User: The target is the condensin complex protein MksE, from Alteromonadaceae.

Target sequence: MYNTDLSVEIYQTLTAGKIINNWMLNNSGQWISNPLFEEIMNNLSTYATQYEMSGQELVRNKDFVYLRKGAELSEDVKTDVTMKAALLLLMLGKYINEQNYRFSKLTEQNGGITKTDILALQEIDDVQELIEKARLKSDLYTEFKNVLINRNLLLELPGNERFILSDAGRTFYEEVVRLYLEPELHI

Starting minibinder: MNEPLDKMFDRRLKLLIKILDEGDEELYYKVMMLQVFVAIKKIAGDEEDVEEMKKEIHKLIRDVENS

The predicted pose of the binder on its target:
Amino acid sequence: MYNTDLSVEIYQTLTAGKIINNWMLNNSGQWISNPLFEEIMNNLSTYATQYEMSGQELVRNKDFVYLRKGAELSEDVKTDVTMKAALLLLMLGKYINEQNYRFSKLTEQNGGITKTDILALQEIDDVQELIEKARLKSDLYTEFKNVLINRNLLLELPGNERFILSDAGRTFYEEVVRLYLEPELHI
Amino acid sequence: MNEPLDKMFDRRLKLLIKILDEGDEELYYKVMMLQVFVAIKKIAGDEEDVEEMKKEIHKLIRDVENS
């Protein structure tokens, strides 16, 4: 039996374009279970049907849920936000490698990237060229906020504009990066 | 170190720069769209068309690098 109060919050979250992660950060920067995710997974057929009736799809795995519009995948990808997310994550991967940071910098609570890191990333020559030619905002931190932080792909740690990838952010980052780790060996 | 990853990131960024420098915004959009499609399909567990999409992406990359 679904919970009415949680179903309203789920609807408001998903329709605002936010991802619902299985794990969230509390005010102390500790991982806790997300009750919205638990509610969806405990009542999966109910929630899947609700959004299917409005022409939408709940995309889920064991780690996160998000709402995909329509039957045509191209409509979701045509939104500038999804393509910007992939580009920003690619730039972030470049930065992490240039600084010789381990991937754990992006995933662990004692790591994290800061606003200062994003300002430094902005100064990489190839990144500056992409900002100009792909017509991104010159304030790359604003792009990170709108595209990644506000949509729950990056999560803020308490107290100092420091961020780590959510499970959804990590998964999307790894799929974007993995595409290029699969070389053209047979070609 | 991360030399294979570093070269991969450099290659990828320079590819996108080359496409945009040539003024081909439609090709930029197509390359980015296909990459996002592959990611979304794998996330959703719907891998039926993924290998064909990967082949198309690699073909586009090769055509750009050879132009």
């Amino acid at each position: 039996m679904y919970n009415t109060d949680l179903s309203v919050e789920i609807y408001q979250t998903l329709t605002a374009g936010k991802i619902i992660n299985n794990w969230m950060l509390n005010n102390s920067g500790q991982w806790i279970s997300n009750p919205l995710f638990e509610e969806i997974m405990n009542n999966l057929s109910t929630y899947a049907t609700q959004y299917e009736m409005s022409g939408q799809e709940l995309v889920r795995n064991k780690d996160f849920v998000y709402l995909r519009k329509g039957a045509e995948l191209s409509e979701d990808v045509k939104t500038d936000v999804t393509m910007k997310a992939a580009l920003l994550l690619l730039m972030l991967g470049k930065y992490i490698n240039e600084q010789n940071y381990r991937f754990s910098k992006l995933t662990e609570q004692n790591g994290g990237i800061t606003k200062t890191d994003i300002l430094a990333l902005q100064e990489i020559d190839d990144v500056q060229e992409l900002i100009e030619k792909a017509r991104l905002k010159s304030d790359l931190y604003t792009e990170f906020k709108n595209v990644l932080i506000n949509r729950n792909l990056l999560l803020e740690l308490p107290g100092n504009e420091r961020f780590i990838l959510s499970d959804a952010g990590r998964t999307f980052y790894e799929e974007v990066v993995r595409l290029y780790l699969e070389p053209e060996l047979h070609i | 170190m991360n030399e294979p990853l570093d070269k991969m990131f450099d290659r990828r960024l320079k590819l996108l720069i080359k496409i945009l420098d040539e003024g081909d915004e439609e090709l930029y959009y197509k390359v980015m769209m296909l990459q996002v499609f592959v990611a979304i399909k794998k996330i959703a567990g719907d891998e039926e068309d993924v290998e064909e999409m990967k082949k198309e992406i690699h073909k586009l990359i090769r055509d750009v690098e050879n132009s």

Reply: Every structure and binding effect described here is predicted by computation, not measured.

User: What happens with M8I and L20Y together, in the binder's first helix?

Reply: Predicted binding is far weaker. Originally, M8 rests against the target's Y180 and L181, and L20 against its K133 and A134. The mutant cannot be placed reliably, so its contacts are unknown, and neither swap can be blamed alone.

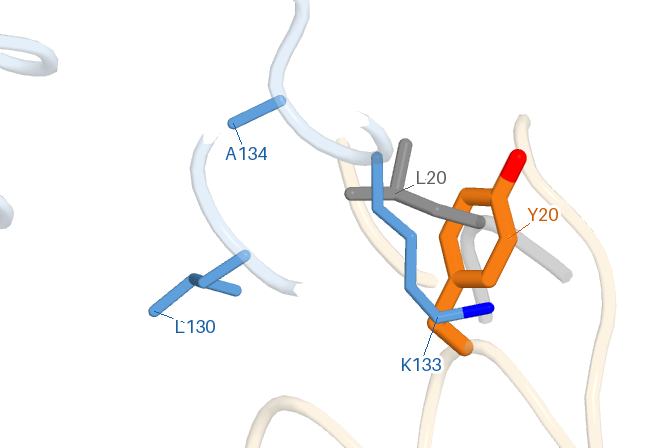
L20Y beside target L130, K133 and A134, with the old side chain gray, the new one orange and target residues blue. Throughout, dashed lines are the polar contacts of just the one model drawn; the discussion ignores those that don't recur across predictions.

User: What about L15F in helix 1 with Y28W in helix 2?

Reply: This mutant is much less likely to bind, by the model. L15 has no lasting target contact, and Y28 only grazes the target's L87 and A134. Both swaps add bulk, but without a dependable model of the new complex, the cause stays open.

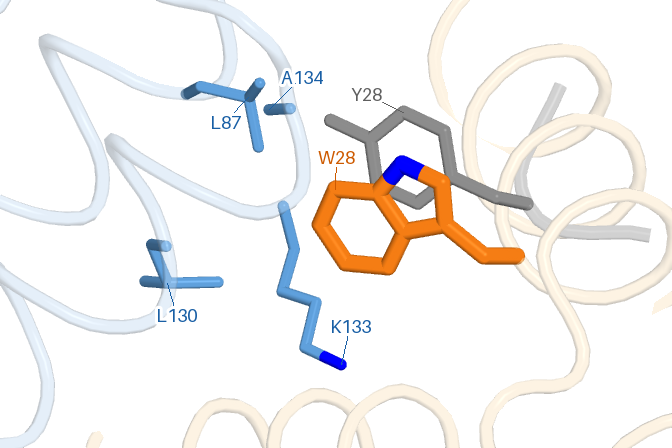
Y28W with target L87, L130, K133 and A134.

User: And D21S in helix 1 with M33Q in helix 2?

Reply: The modelled interface improves, and this mutant becomes the running best. S21 still lies against target K133 but gives up the aspartate's salt bridge to it. M33 leans on target V77, whereas the more polar Q33 just brushes target T79 and M83. These contacts do not explain the gain, and both swaps carry forward without separate credit.

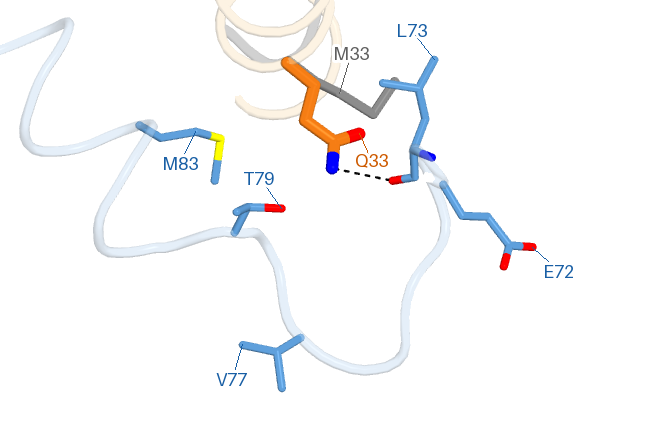
M33Q among target E72, L73, V77, T79 and M83.

User: On that background, what does L20I do?

Reply: It is predicted to be very harmful. Leucine reaches target K133 and A134, while isoleucine keeps only K133. Binder R12, L13 and S21 also lose touch with target L90, L130 and K133, respectively. Branching closer to the backbone may change how helix 1 settles.

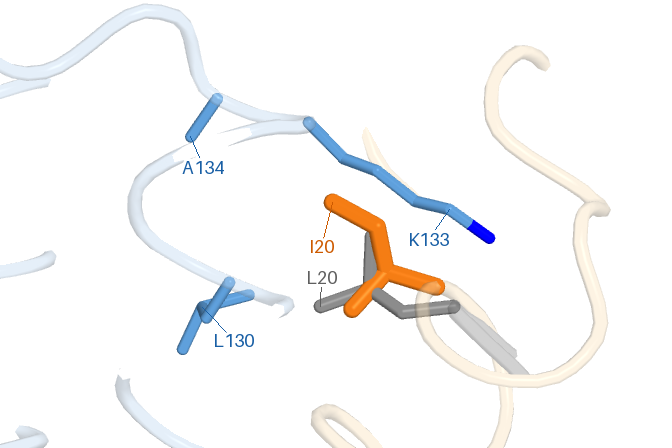
L20I near target L130, K133 and A134, with the old binder laid onto the new pose.

User: How does V36A, in helix 2, fare?

Reply: Predicted binding is weaker. Valine sits against target T82 and M83, but alanine only skims target T82 and F172. It probably leaves this spot underfilled, and new contacts elsewhere do not compensate.

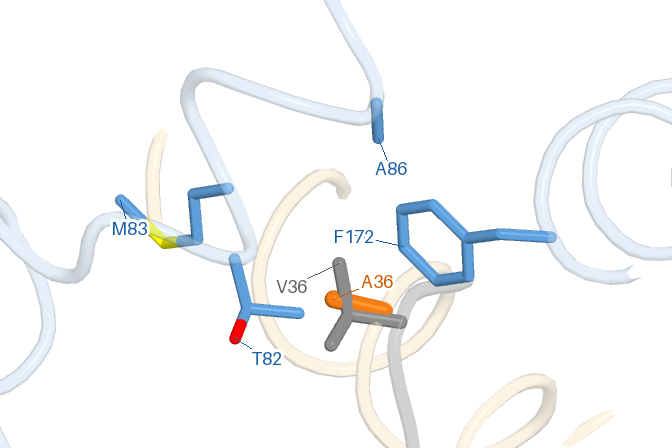
V36A with target T82, M83, A86 and F172.

User: And I43D, farther along that helix?

Reply: The modelled interface deteriorates sharply. Isoleucine covers the target's F64, T171 and F172. Aspartate keeps T171 and hydrogen-bonds to target N61, but leaves the aromatic rings and comes near the target's negative D63. Lost hydrophobic contact and charge repulsion are both plausible costs.

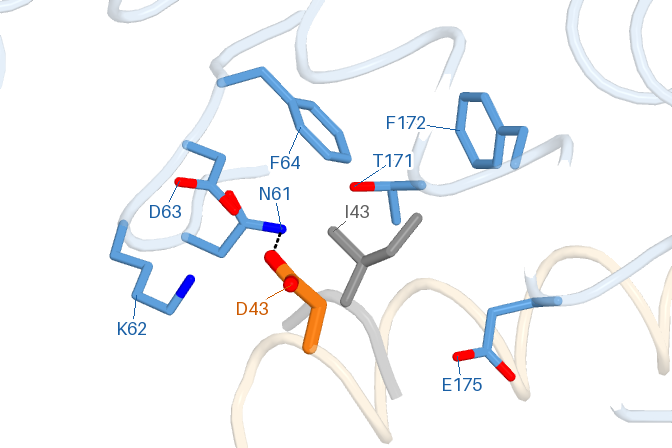
I43D among target N61, D63, F64, T171 and F172.

User: What does F9Y do in helix 1?

Reply: It is predicted to be harmful. Either ring nestles among target L90, G93, K94, N97 and V177, and tyrosine adds a hydrogen bond to target Y173. That bond may not repay the cost of taking a hydroxyl out of water.

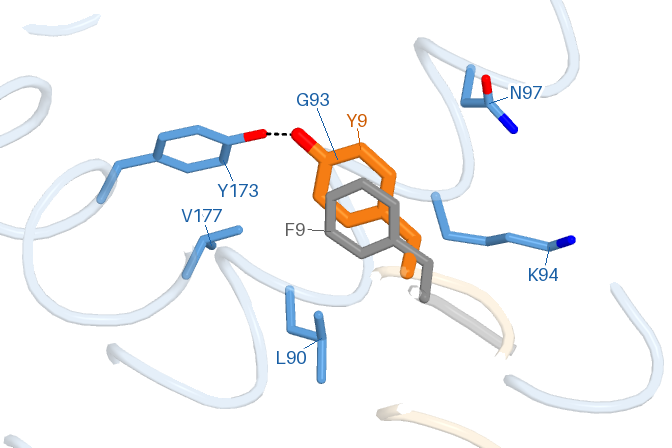
F9Y amid target L90, G93, K94, N97, Y173 and V177.

User: And F9E at the same position?

Reply: Predicted binding is much weaker than for the running best. Glutamate still touches target L90, G93 and K94 and hydrogen-bonds to N97 and Y173, but loses V177. Together with tyrosine, this suggests a pocket that prefers a nonpolar ring and tolerates a charge even less than a hydroxyl.

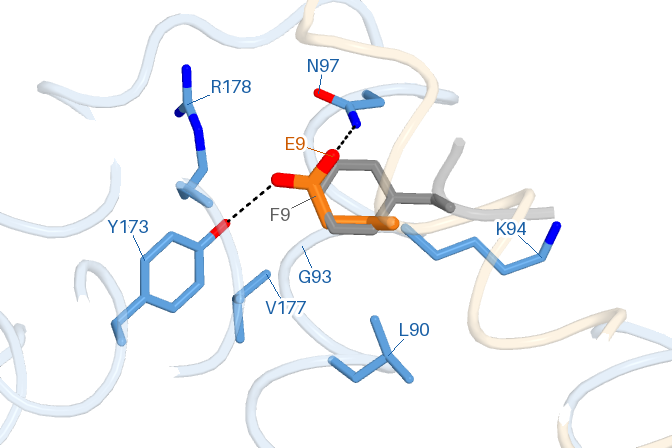
F9E amid target L90, G93, K94, N97, Y173 and V177.

User: What about M8F, next door?

Reply: The swap is predicted to be harmless but no real help, so it is not kept. In the running best, methionine touches target L181; phenylalanine instead meets target L90, V177 and Y180. Binder L13 meanwhile loses target L90, so the ring may merely redistribute the packing.

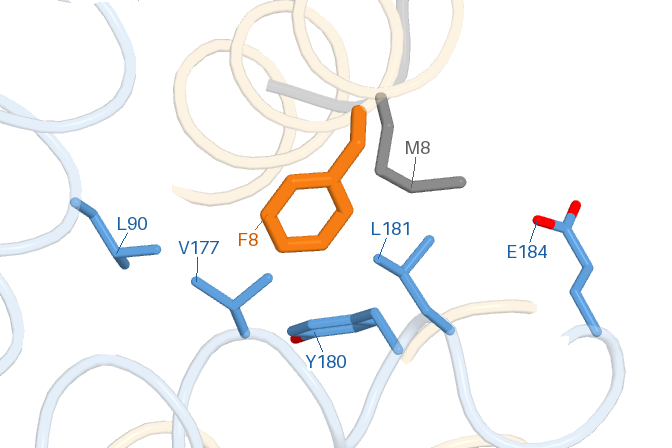
M8F with target L90, V177, Y180 and L181.

User: What comes of E25W in helix 2 plus K54I in helix 3?

Reply: Predicted binding is about the same, and the running best stands. W25 trades a salt bridge with target R135 for packing against K133, A134 and R135. I54 settles on target L179 and P183, where lysine only grazed L179. Binder L13 and S21 lose contacts, so gains and losses may cancel.

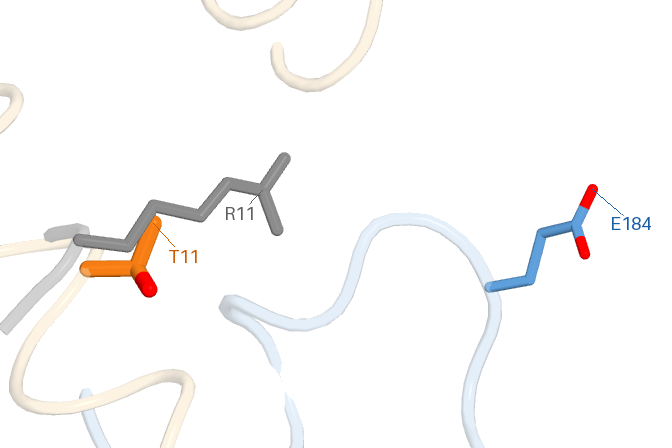
R11T beside target E184.

User: And I40L, in helix 2?

Reply: Before that swap, R11T in helix 1 needs describing, as it falls between M8F and the E25W and K54I pair and starts from the same running best. That mutant is less likely to bind, by the model. Neither arginine nor threonine holds a steady target contact here, so direct contacts give no explanation. Threonine suits helices less well, and it removes a charge that pairs with target E184 in the starting design; either could matter. Like E25W and K54I, it is left behind.

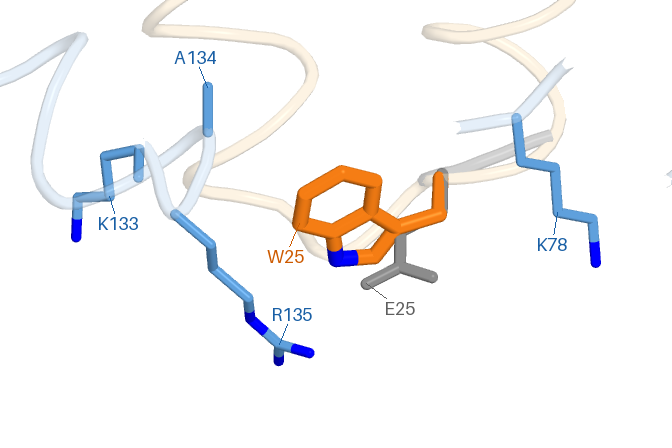
E25W with target K78, K133, A134 and R135.

User: How does I40L fare, then?

Reply: It is predicted to be helpful, and joins D21S and M33Q in the running best. Isoleucine lightly touches target Y66, R68 and T82; leucine is similarly light on Y66, T82 and F172. The shift toward an aromatic ring, or leucine's greater liking for helices, may account for the gain.

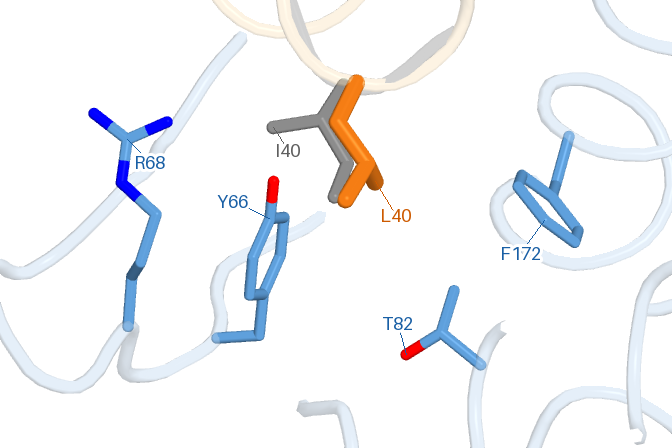
I40L among target Y66, R68, T82 and F172.

User: What does V36L do, one turn away?

Reply: The modelled interface deteriorates greatly. Leucine keeps valine's contacts with target T82 and M83 and adds V77 and A86, yet binder A39 loses target F172 and binder L13 loses target L130. The larger side chain may prop the surfaces apart. Since alanine also does worse, this site appears to suit valine's size.

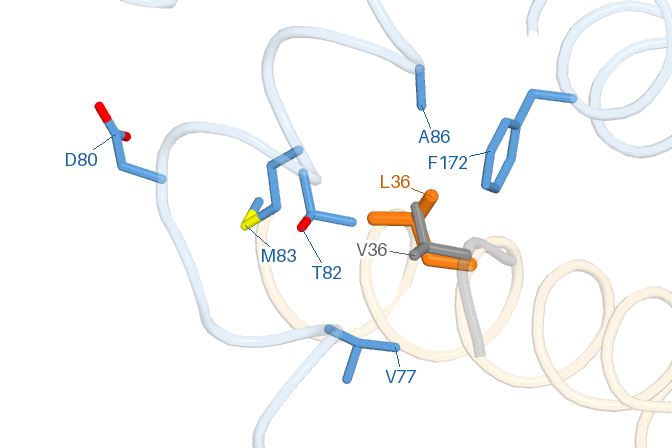
V36L with target V77, T82, M83, A86 and F172.

User: And its neighbor, Q35V?

Reply: Predicted binding is stronger, and the swap enters the running best. Glutamine lies against target L179 and Y180, hydrogen-bonding to the latter. Valine gives up that bond and fits against target V176 and Y180. Binder R12 gains hydrogen bonding to Y180 and binder F9 reaches target L181, though other helix 1 contacts lapse. A compact nonpolar side chain seems to suit this hydrophobic stretch.

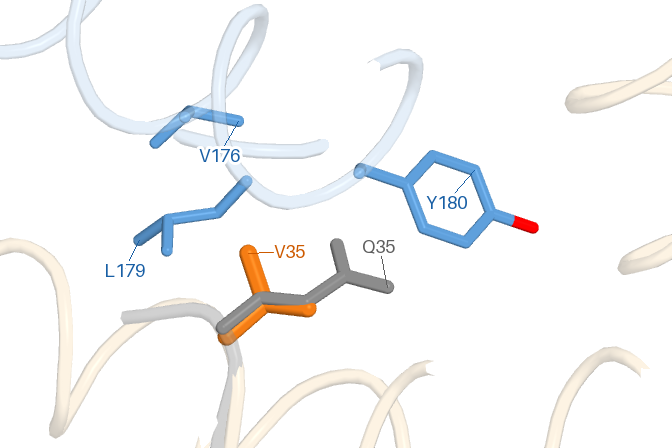
Q35V beside target V176, L179 and Y180.

User: What about L5H, early in helix 1?

Reply: The model makes this mutant less likely to bind, so leucine stays. L5 rests on target N97, while histidine only brushes target N97 and L181. The more polar ring probably fits this edge less snugly.

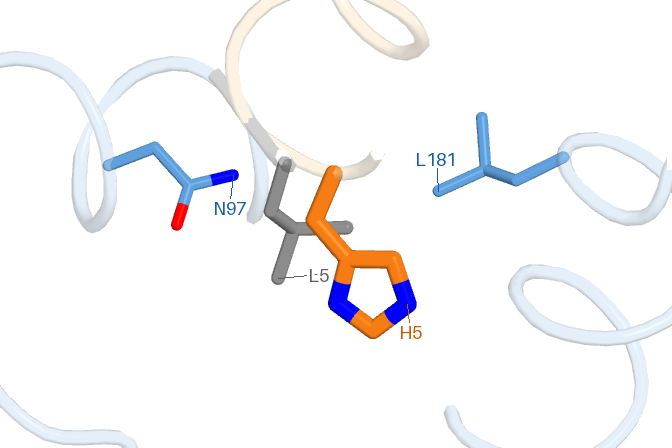
L5H near target N97 and L181.

User: Which design is best overall?

Reply: The one carrying D21S, M33Q, Q35V and I40L. Its predicted binding is far stronger than the starting design's, and its interface is modelled with confidence.

Final sequence: MNEPLDKMFDRRLKLLIKILSEGDEELYYKVMQLVVFVALKKIAGDEEDVEEMKKEIHKLIRDVENS

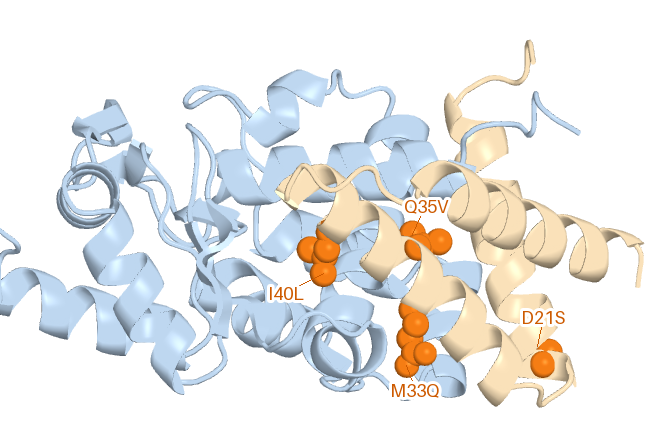
The final complex, with the target pale blue, the binder pale orange and side chains that differ from the start as orange spheres.

User: What does this target want from a binder?

Reply: The predictions favor closely fitted nonpolar side chains along the binder's first two helices. In helix 1, that means phenylalanine at 9 in the pocket by target L90 and V177, leucine at 20 against target K133 and A134, and leucine at 5 by target N97. In helix 2, it means valine at 35 against target V176 and Y180, valine at 36 against target T82 and M83, and leucine at 40 and isoleucine at 43 near target F172. Modelled salt bridges flank this surface, and binder R11 is preferred to threonine.

The predictions disfavor polar or charged replacements at binder 9 and 43, even ones that add hydrogen bonds, as well as isoleucine at 20 and shrinking or enlarging 36. Fit appears to matter more than touching additional target residues.